The target was a bacterial histidinol-phosphate aminotransferase.

Target sequence: MGYAIARPDIIDAMNRVREPFNVNSVAQAAALAALQDQEHLRRAVELNRQGLEYFYQHFERLGLSYVRSEANCVMVDLGRDSQPVFQALLRKGVIVRTGHIFGLPTYLRITTGKPEENERFICALEEVLQA

Starting minibinder sequence: QSIHARVSNFYANRAREMEAAGASVKEMEKFFKKEVKAQVKELKDSGSLSKQEKKELGLLLMDIVEALKENYGLNLQFKKLGIAKLFQ

This is the structural model for those sequences.
């Protein structure tokens, strides 16, 4: 899973793909590509928002405290050492990060992915926590 | 402009300015270590932010620090920055 990029970086990327519109075939192709890049960025932002909301709903269902994100990573507080949970998730093929490096040893840090990946994480987490 | 956007823009703009001015990696490390620690203290001492808002800004600061490390090669050690205090 990748590391989260701050919101200003996303906004800066959107601004960088805008180009002046000029009358010739090369300029027209570049302008069309820039517009297509903006649409892909908008879709990525919306998918991330939906992934975050999916995580929040399930963390609430599981009775876990969490920290809402302005980016694509969320933090969830397991209320216990997250290292054993990290290891159990890894054995199920789910890769997350622990909060130990941040001084938050009861936390997991999770990046949003494709919907099926988000579902896979939630299912695996629930299984581990019930064990 | 939200507080999240203001914080993010401050760090992004300062990093770009320091790079354009020819600041060394060591100079940038020293500056950002000091700035993040000061920001953590200001946020923790805030009487106008809820506990949840402090945690959200802590997560934002963690994201910003990781971006600074990746984009500029800075050696910023999370435990020395005190960001975890925002989660108390």
């Amino acid at each position: 899973m990748g590391y989260a990029i701050a919101r200003p970086d996303i906004i800066d990327a959107m601004n960088r793909v805008r180009e002046p519109f000029n009358v010739n075939s090369v300029a027209q192709a570049a302008a069309l590509a820039a517009l297509q890049d903006q649409e892909h960025l908008r879709r990525a932002v919306e998918l991330n928002r939906q992934g975050l909301e999916y995580f929040y709903q399930h963390f609430e269902r599981l009775g876990l405290s969490y920290v809402r994100s302005e980016a694509n990573c969320v933090m969830v507080d397991l209320g216990r050492d997250s290292q054993p949970v990290f290891q159990a998730l890894l054995r199920k093929g789910v890769i997350v990060r622990t909060g130990h490096i941040f001084g938050l040893p009861t936390y997991l840090r999770i990046t949003t992915g494709k919907p099926e990946e988000n579902e896979r994480f939630i299912c695996a987490l629930e299984e581990v926590l019930q064990a | 402009q939200s507080i999240h956007a203001r914080v993010s823009n401050f760090y992004a703009n300062r990093a770009r300015e320091m790079e354009a001015a020819g600041a060394s990696v060591k100079e940038m490390e020293k500056f950002f270590k000091k700035e993040v620690k000061a920001q953590v203290k200001e946020l923790k001492d805030s009487g106008s932010l809820s506990k949840q808002e402090k945690k959200e800004l802590g997560l934002l600061l963690m994201d910003i620090v990781e971006a600074l490390k990746e984009n500029y090669g800075l050696n910023l050690q999370f435990k020395k920055l005190g960001i975890a205090k925002l989660f108390q």

Every structure and binding outcome described here was computed rather than measured.

## Variant 1: L59F

The binder was modified through L59F, and its predicted affinity held steady. Leu59, in the third helix, lay against target Val67, Ser69 and Met75. The larger phenylalanine kept these contacts and reached strand residues Cys73 and Val74 in a shifted pose. The wider contact brought no clear benefit, and the starting design remained the baseline.

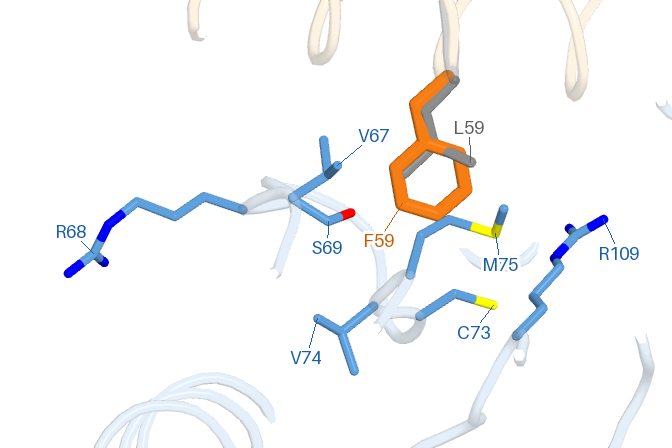
L59F near target Val67, Ser69, Cys73, Val74 and Met75, with the old binder laid onto the new pose, the old side chain gray, the new one orange and target residues blue. Only one of the repeated predictions is pictured each time, with dashes for its possible hydrogen bonds; some don't hold up in repeat predictions, and the text doesn't count them.

## Variant 2: M62V

Once M62V was introduced, the design was predicted to bind about as tightly as before. Like methionine, the shorter valine touched target Met75 and Phe102, apparently preserving the hydrophobic contact. As the pose shifted, binder Phe87 traded target Val67 for Met75, and binder Glu66 left target Phe102. The replacement was not kept.

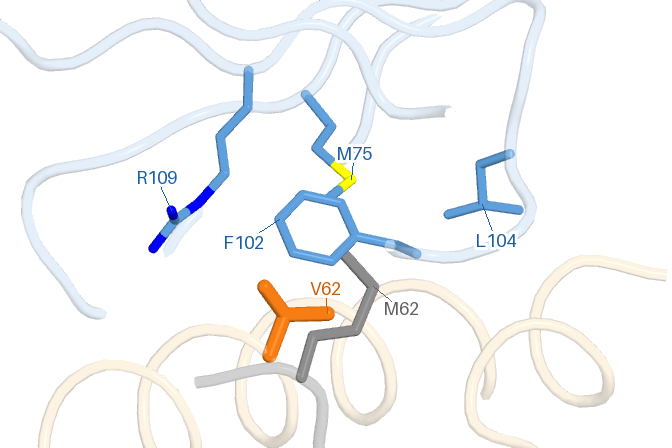
M62V with target Met75, Phe102, Leu104 and Arg109.

## Variant 3: E66K

Relative to the baseline, E66K made the predicted interaction far weaker. Glu66, in the third helix, had formed salt bridges with target Arg97 and Arg109, hydrogen-bonded to Tyr3 and rested against Tyr3 and Phe102. The variant could not be placed reliably, plausibly because lysine brought a positive charge toward both arginines.

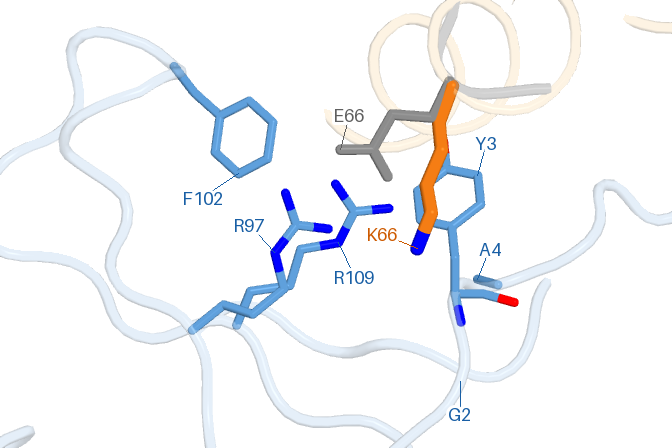
E66K laid onto the earlier pose, with target Tyr3, Arg97, Phe102 and Arg109.

## Variant 4: E66F

With E66F, the binder's computed affinity stayed about level. Phenylalanine gave up the salt bridges and hydrogen bonds but lay against target Arg97, Ile101, Phe102 and Arg109. In the shifted pose, binder Lys79 gained a backbone hydrogen bond to target Ile101, and binder Ile83 and Phe87 reached target Phe102 and Met75, respectively. Binder Ala84 lost target Gly103. The gains seemingly offset the losses, and the baseline kept Glu66.

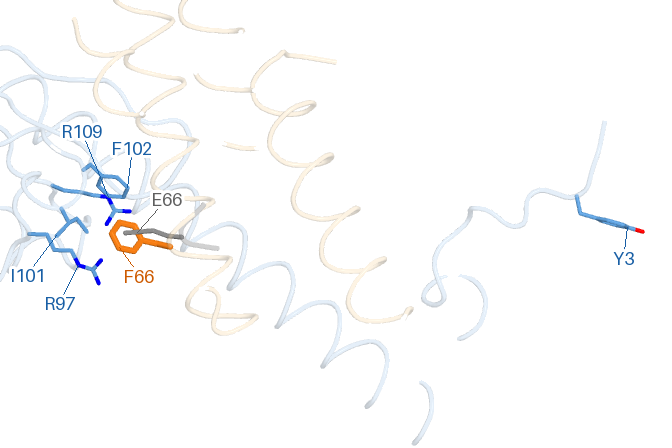
E66F with target Tyr3, Arg97, Ile101, Phe102 and Arg109.

## Variant 5: E70P and A84V

Once E70P and A84V were introduced, the design became a far weaker binder in the predictions. Binder Glu70 had no consistent target contact, while Ala84, in the fourth helix, sat against target Gly103 and Leu104. No dependable pose emerged. Proline may have disrupted the third helix, or valine may have crowded the target loop.

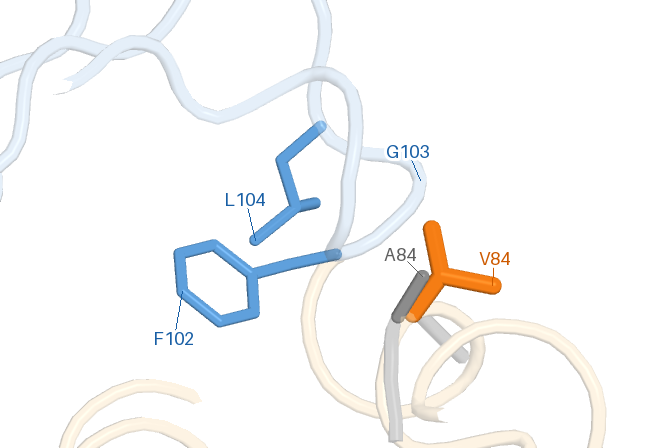
A84V laid onto the earlier pose, with target Phe102, Gly103 and Leu104.

## Variant 6: A84G and F87L

Compared with the baseline, A84G and F87L greatly weakened the modelled interaction. Ala84 and Phe87 together had covered target Val67, Gly103, Leu104 and Tyr107, and the variant's placement was uncertain. Both replacements removed hydrophobic surface, and glycine may also have loosened the fourth helix, but their effects could not be separated.

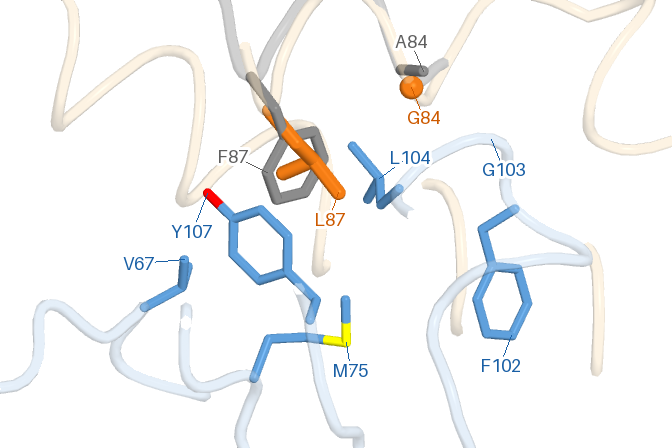
F87L and A84G laid onto the earlier pose, with target Val67, Gly103, Leu104 and Tyr107.

## Variant 7: Q52W and E66Y

The binder was altered through Q52W and E66Y, and its predicted affinity fell sharply. Gln52, in the third helix, had hydrogen-bonded to the backbone of target Tyr66, while binder Glu66 engaged the arginine pair. With bulky aromatics at both polar positions, no reliable binding mode was found. This variant alone could not show which replacement was responsible.

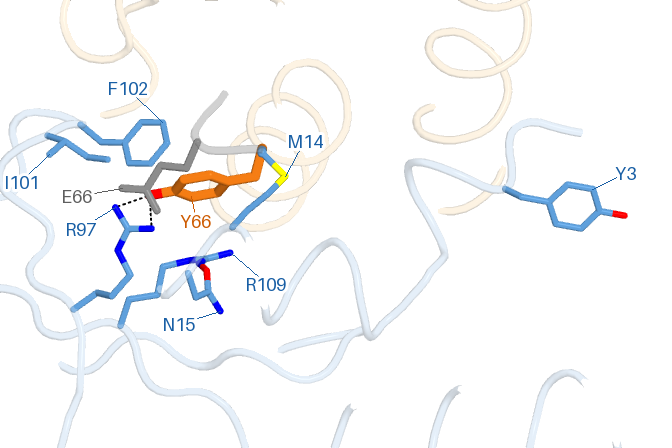
E66Y with target Tyr3, Arg97, Ile101, Phe102 and Arg109.

## Variant 8: D63A and F87R

After D63A and F87R were introduced, the design was expected to bind far more weakly. Alanine could not reproduce the salt bridge from binder Asp63 to target Arg109. Arginine put a charge where binder Phe87 had met target Val67, Leu104 and Tyr107, a probable mismatch for that largely nonpolar surface. The pose was unresolved, and either change could have contributed.

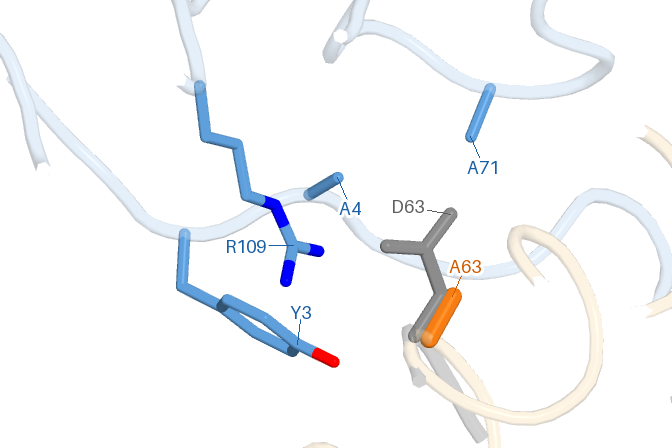
D63A laid onto the earlier pose, with target Tyr3, Ala4, Ala71 and Arg109.

## Variant 9: E66Y

Relative to the baseline, E66Y alone made the predicted interaction neither stronger nor weaker. Tyrosine exchanged the glutamate's polar bonds for side-chain contact with target Phe102 and Arg109. As with E66F, the pose moved, binder Lys79 bonded to the backbone of target Ile101, binder Ile83 met target Phe102, and binder Ala84 left target Gly103. This tolerance implicated Q52W, alone or in combination, in the loss in variant 7. The baseline was unchanged.

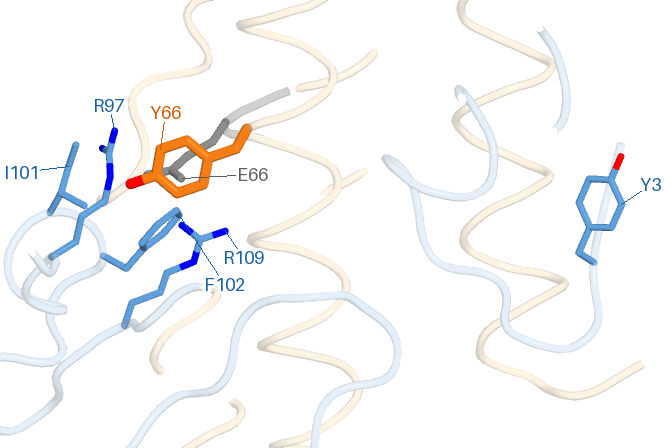
E66Y with target Tyr3, Arg97, Ile101, Phe102 and Arg109.

## Variant 10: E56Y

The binder received E56Y, and its computed affinity dropped steeply. Glu56, in the third helix, had lain along target loop residues Val67 and Arg68 without forming a salt bridge. The variant had no trustworthy pose. A rigid ring may have fitted this loop poorly, although the contacts did not establish a cause.

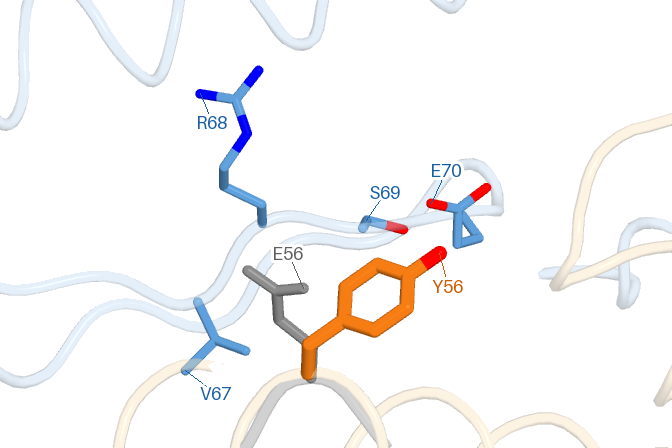
E56Y laid onto the earlier pose, with target Val67, Arg68, Ser69 and Glu70.

## Variant 11: Q52R and E66T

Once Q52R and E66T were introduced, the design became a weaker predicted binder. In the shifted pose, binder Arg52 lost the hydrogen bond to target Tyr66 and found no lasting partner, while binder Thr66 only grazed target Arg109. Threonine offered neither the glutamate's charge nor an aromatic ring's broad surface, so the decline probably reflected uncompensated losses at one or both sites.

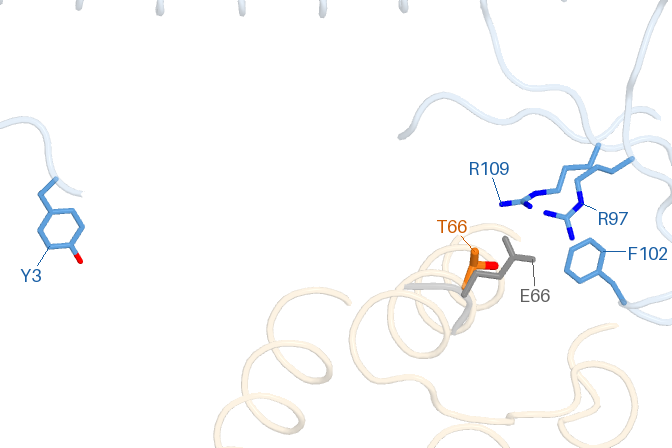
E66T with target Tyr3, Arg97, Phe102 and Arg109.

## Variant 12: L59F and M62I

Against the baseline, L59F and M62I made the predicted interaction stronger. The pose shifted, and Phe59 added target Cys73, Val74 and Arg109 to the leucine's contacts with Val67, Ser69 and Met75. Binder Ile62 kept target Phe102 but relinquished Met75. Since L59F alone had been neutral, the gain appeared to require M62I, which was not tested alone. Isoleucine, one helical turn away, may have let the ring settle better. This variant became the baseline.

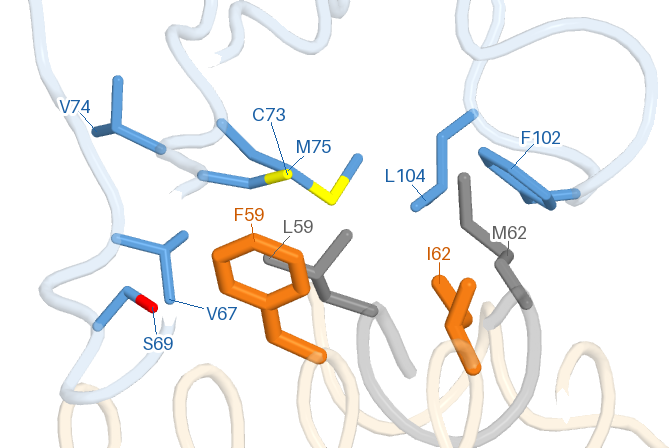
L59F and M62I with target Val67, Ser69, Cys73, Val74, Met75 and Phe102.

## Variant 13: R16E and F59W

The binder was modified through R16E and F59W, and its predicted affinity fell. In the first helix, binder Arg16 had lacked a stable partner, whereas Glu16 formed a salt bridge with the target's own Arg16. However, binder Trp59 retained only target Cys73 and Met75 from the phenylalanine's contacts, and binder Asp63 lost its salt bridge to target Arg109 as the pose moved. Tryptophan may have been too large for the site. Neither replacement was kept.

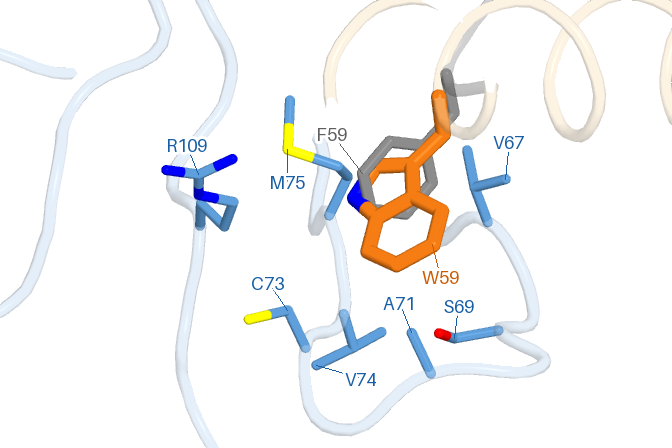
F59W with target Val67, Ser69, Cys73, Val74, Met75 and Arg109.

## Variant 14: H4R and N71Q

Once H4R and N71Q were introduced, the design was predicted to bind more tightly. His4, in the first helix, had touched target Glu70 in the starting design but no longer did so consistently. Arg4 brushed that residue in a shifted pose, while binder position 71 made no regular target contact before or after. Charge attraction may have helped, but such slight contact did not explain the gain or assign it to either replacement. Both entered the baseline.

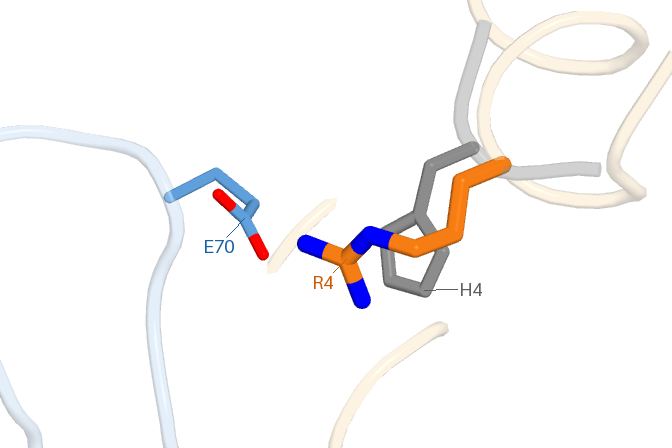
H4R with target Glu70.

## Variant 15: R4N and K55F

Relative to the baseline, R4N and K55F made the computed interaction far weaker. Asparagine removed the positive charge near target Glu70, and phenylalanine replaced a flexible third-helix lysine that had leaned on target Val67. The variant could not be positioned with confidence. Lost attraction, a poorly fitting ring or both might have been responsible.

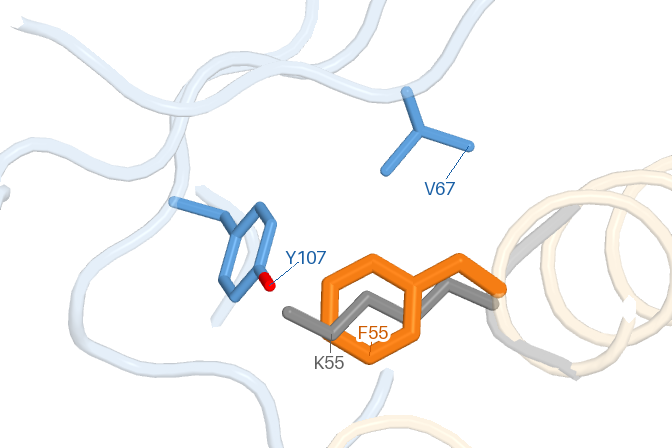
K55F laid onto the earlier pose, with target Val67 and Tyr107.

## Variant 16: D63L

The binder was changed through D63L, and its predicted affinity rose. By this stage, Asp63 in the third helix made only glancing contact with target Ala71 and Arg109. Leucine instead rested against target Cys73, which binder Phe59 also touched. Exchanging a poorly engaged charge for a nonpolar side chain probably extended the hydrophobic patch. The replacement was kept.

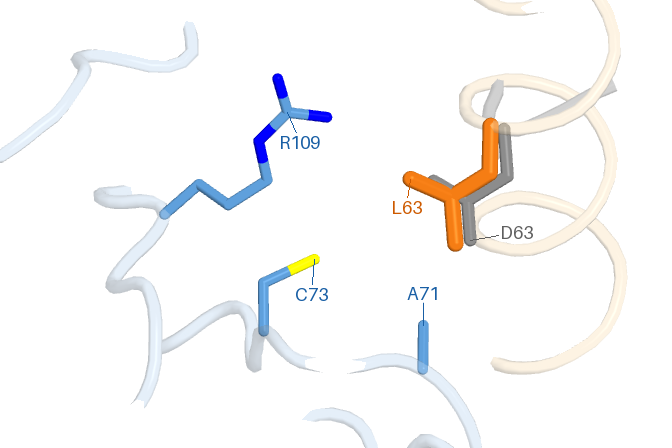
D63L with target Ala71, Cys73 and Arg109.

## Final design and target preferences

The best design was variant 16, which carried H4R, L59F, M62I, D63L and N71Q. Its interface was modelled with confidence, and it was predicted to bind far more strongly than the starting design.

Final sequence: QSIRARVSNFYANRAREMEAAGASVKEMEKFFKKEVKAQVKELKDSGSLSKQEKKELGFLLILIVEALKEQYGLNLQFKKLGIAKLFQ

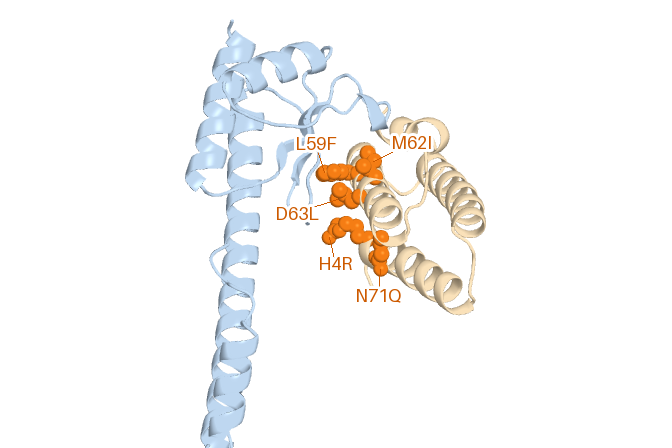
The whole final complex, with the target pale blue, the binder pale orange and side chains that differ from the start shown as orange spheres.

The predictions favored a hydrophobic center on the binder's third helix: Phe59 across target Val67, Ser69, Cys73, Val74, Met75 and Arg109, Ile62 against target Phe102, and Leu63 against target Cys73. Beside it, binder Phe78 covered target Ile101 and Phe102, the small Ala84 met target Gly103 and Leu104, and the aromatic Phe87 met target Leu104 and Tyr107.

Complementary charges flanked this center. Binder Glu66 paired with target Arg97 and Arg109, although phenylalanine and tyrosine had been tolerated there in the starting design. Binder Arg4 formed a salt bridge with target Glu70 in the final model, and the flexible Lys55 and Glu56 lay along target Val67.

The predictions most clearly disfavored lysine at binder position 66 and tyrosine at 56. Evidence from paired replacements also suggested avoiding tryptophan at 52 or 59, phenylalanine at 55, proline at 70, and changes to Ala84 or Phe87.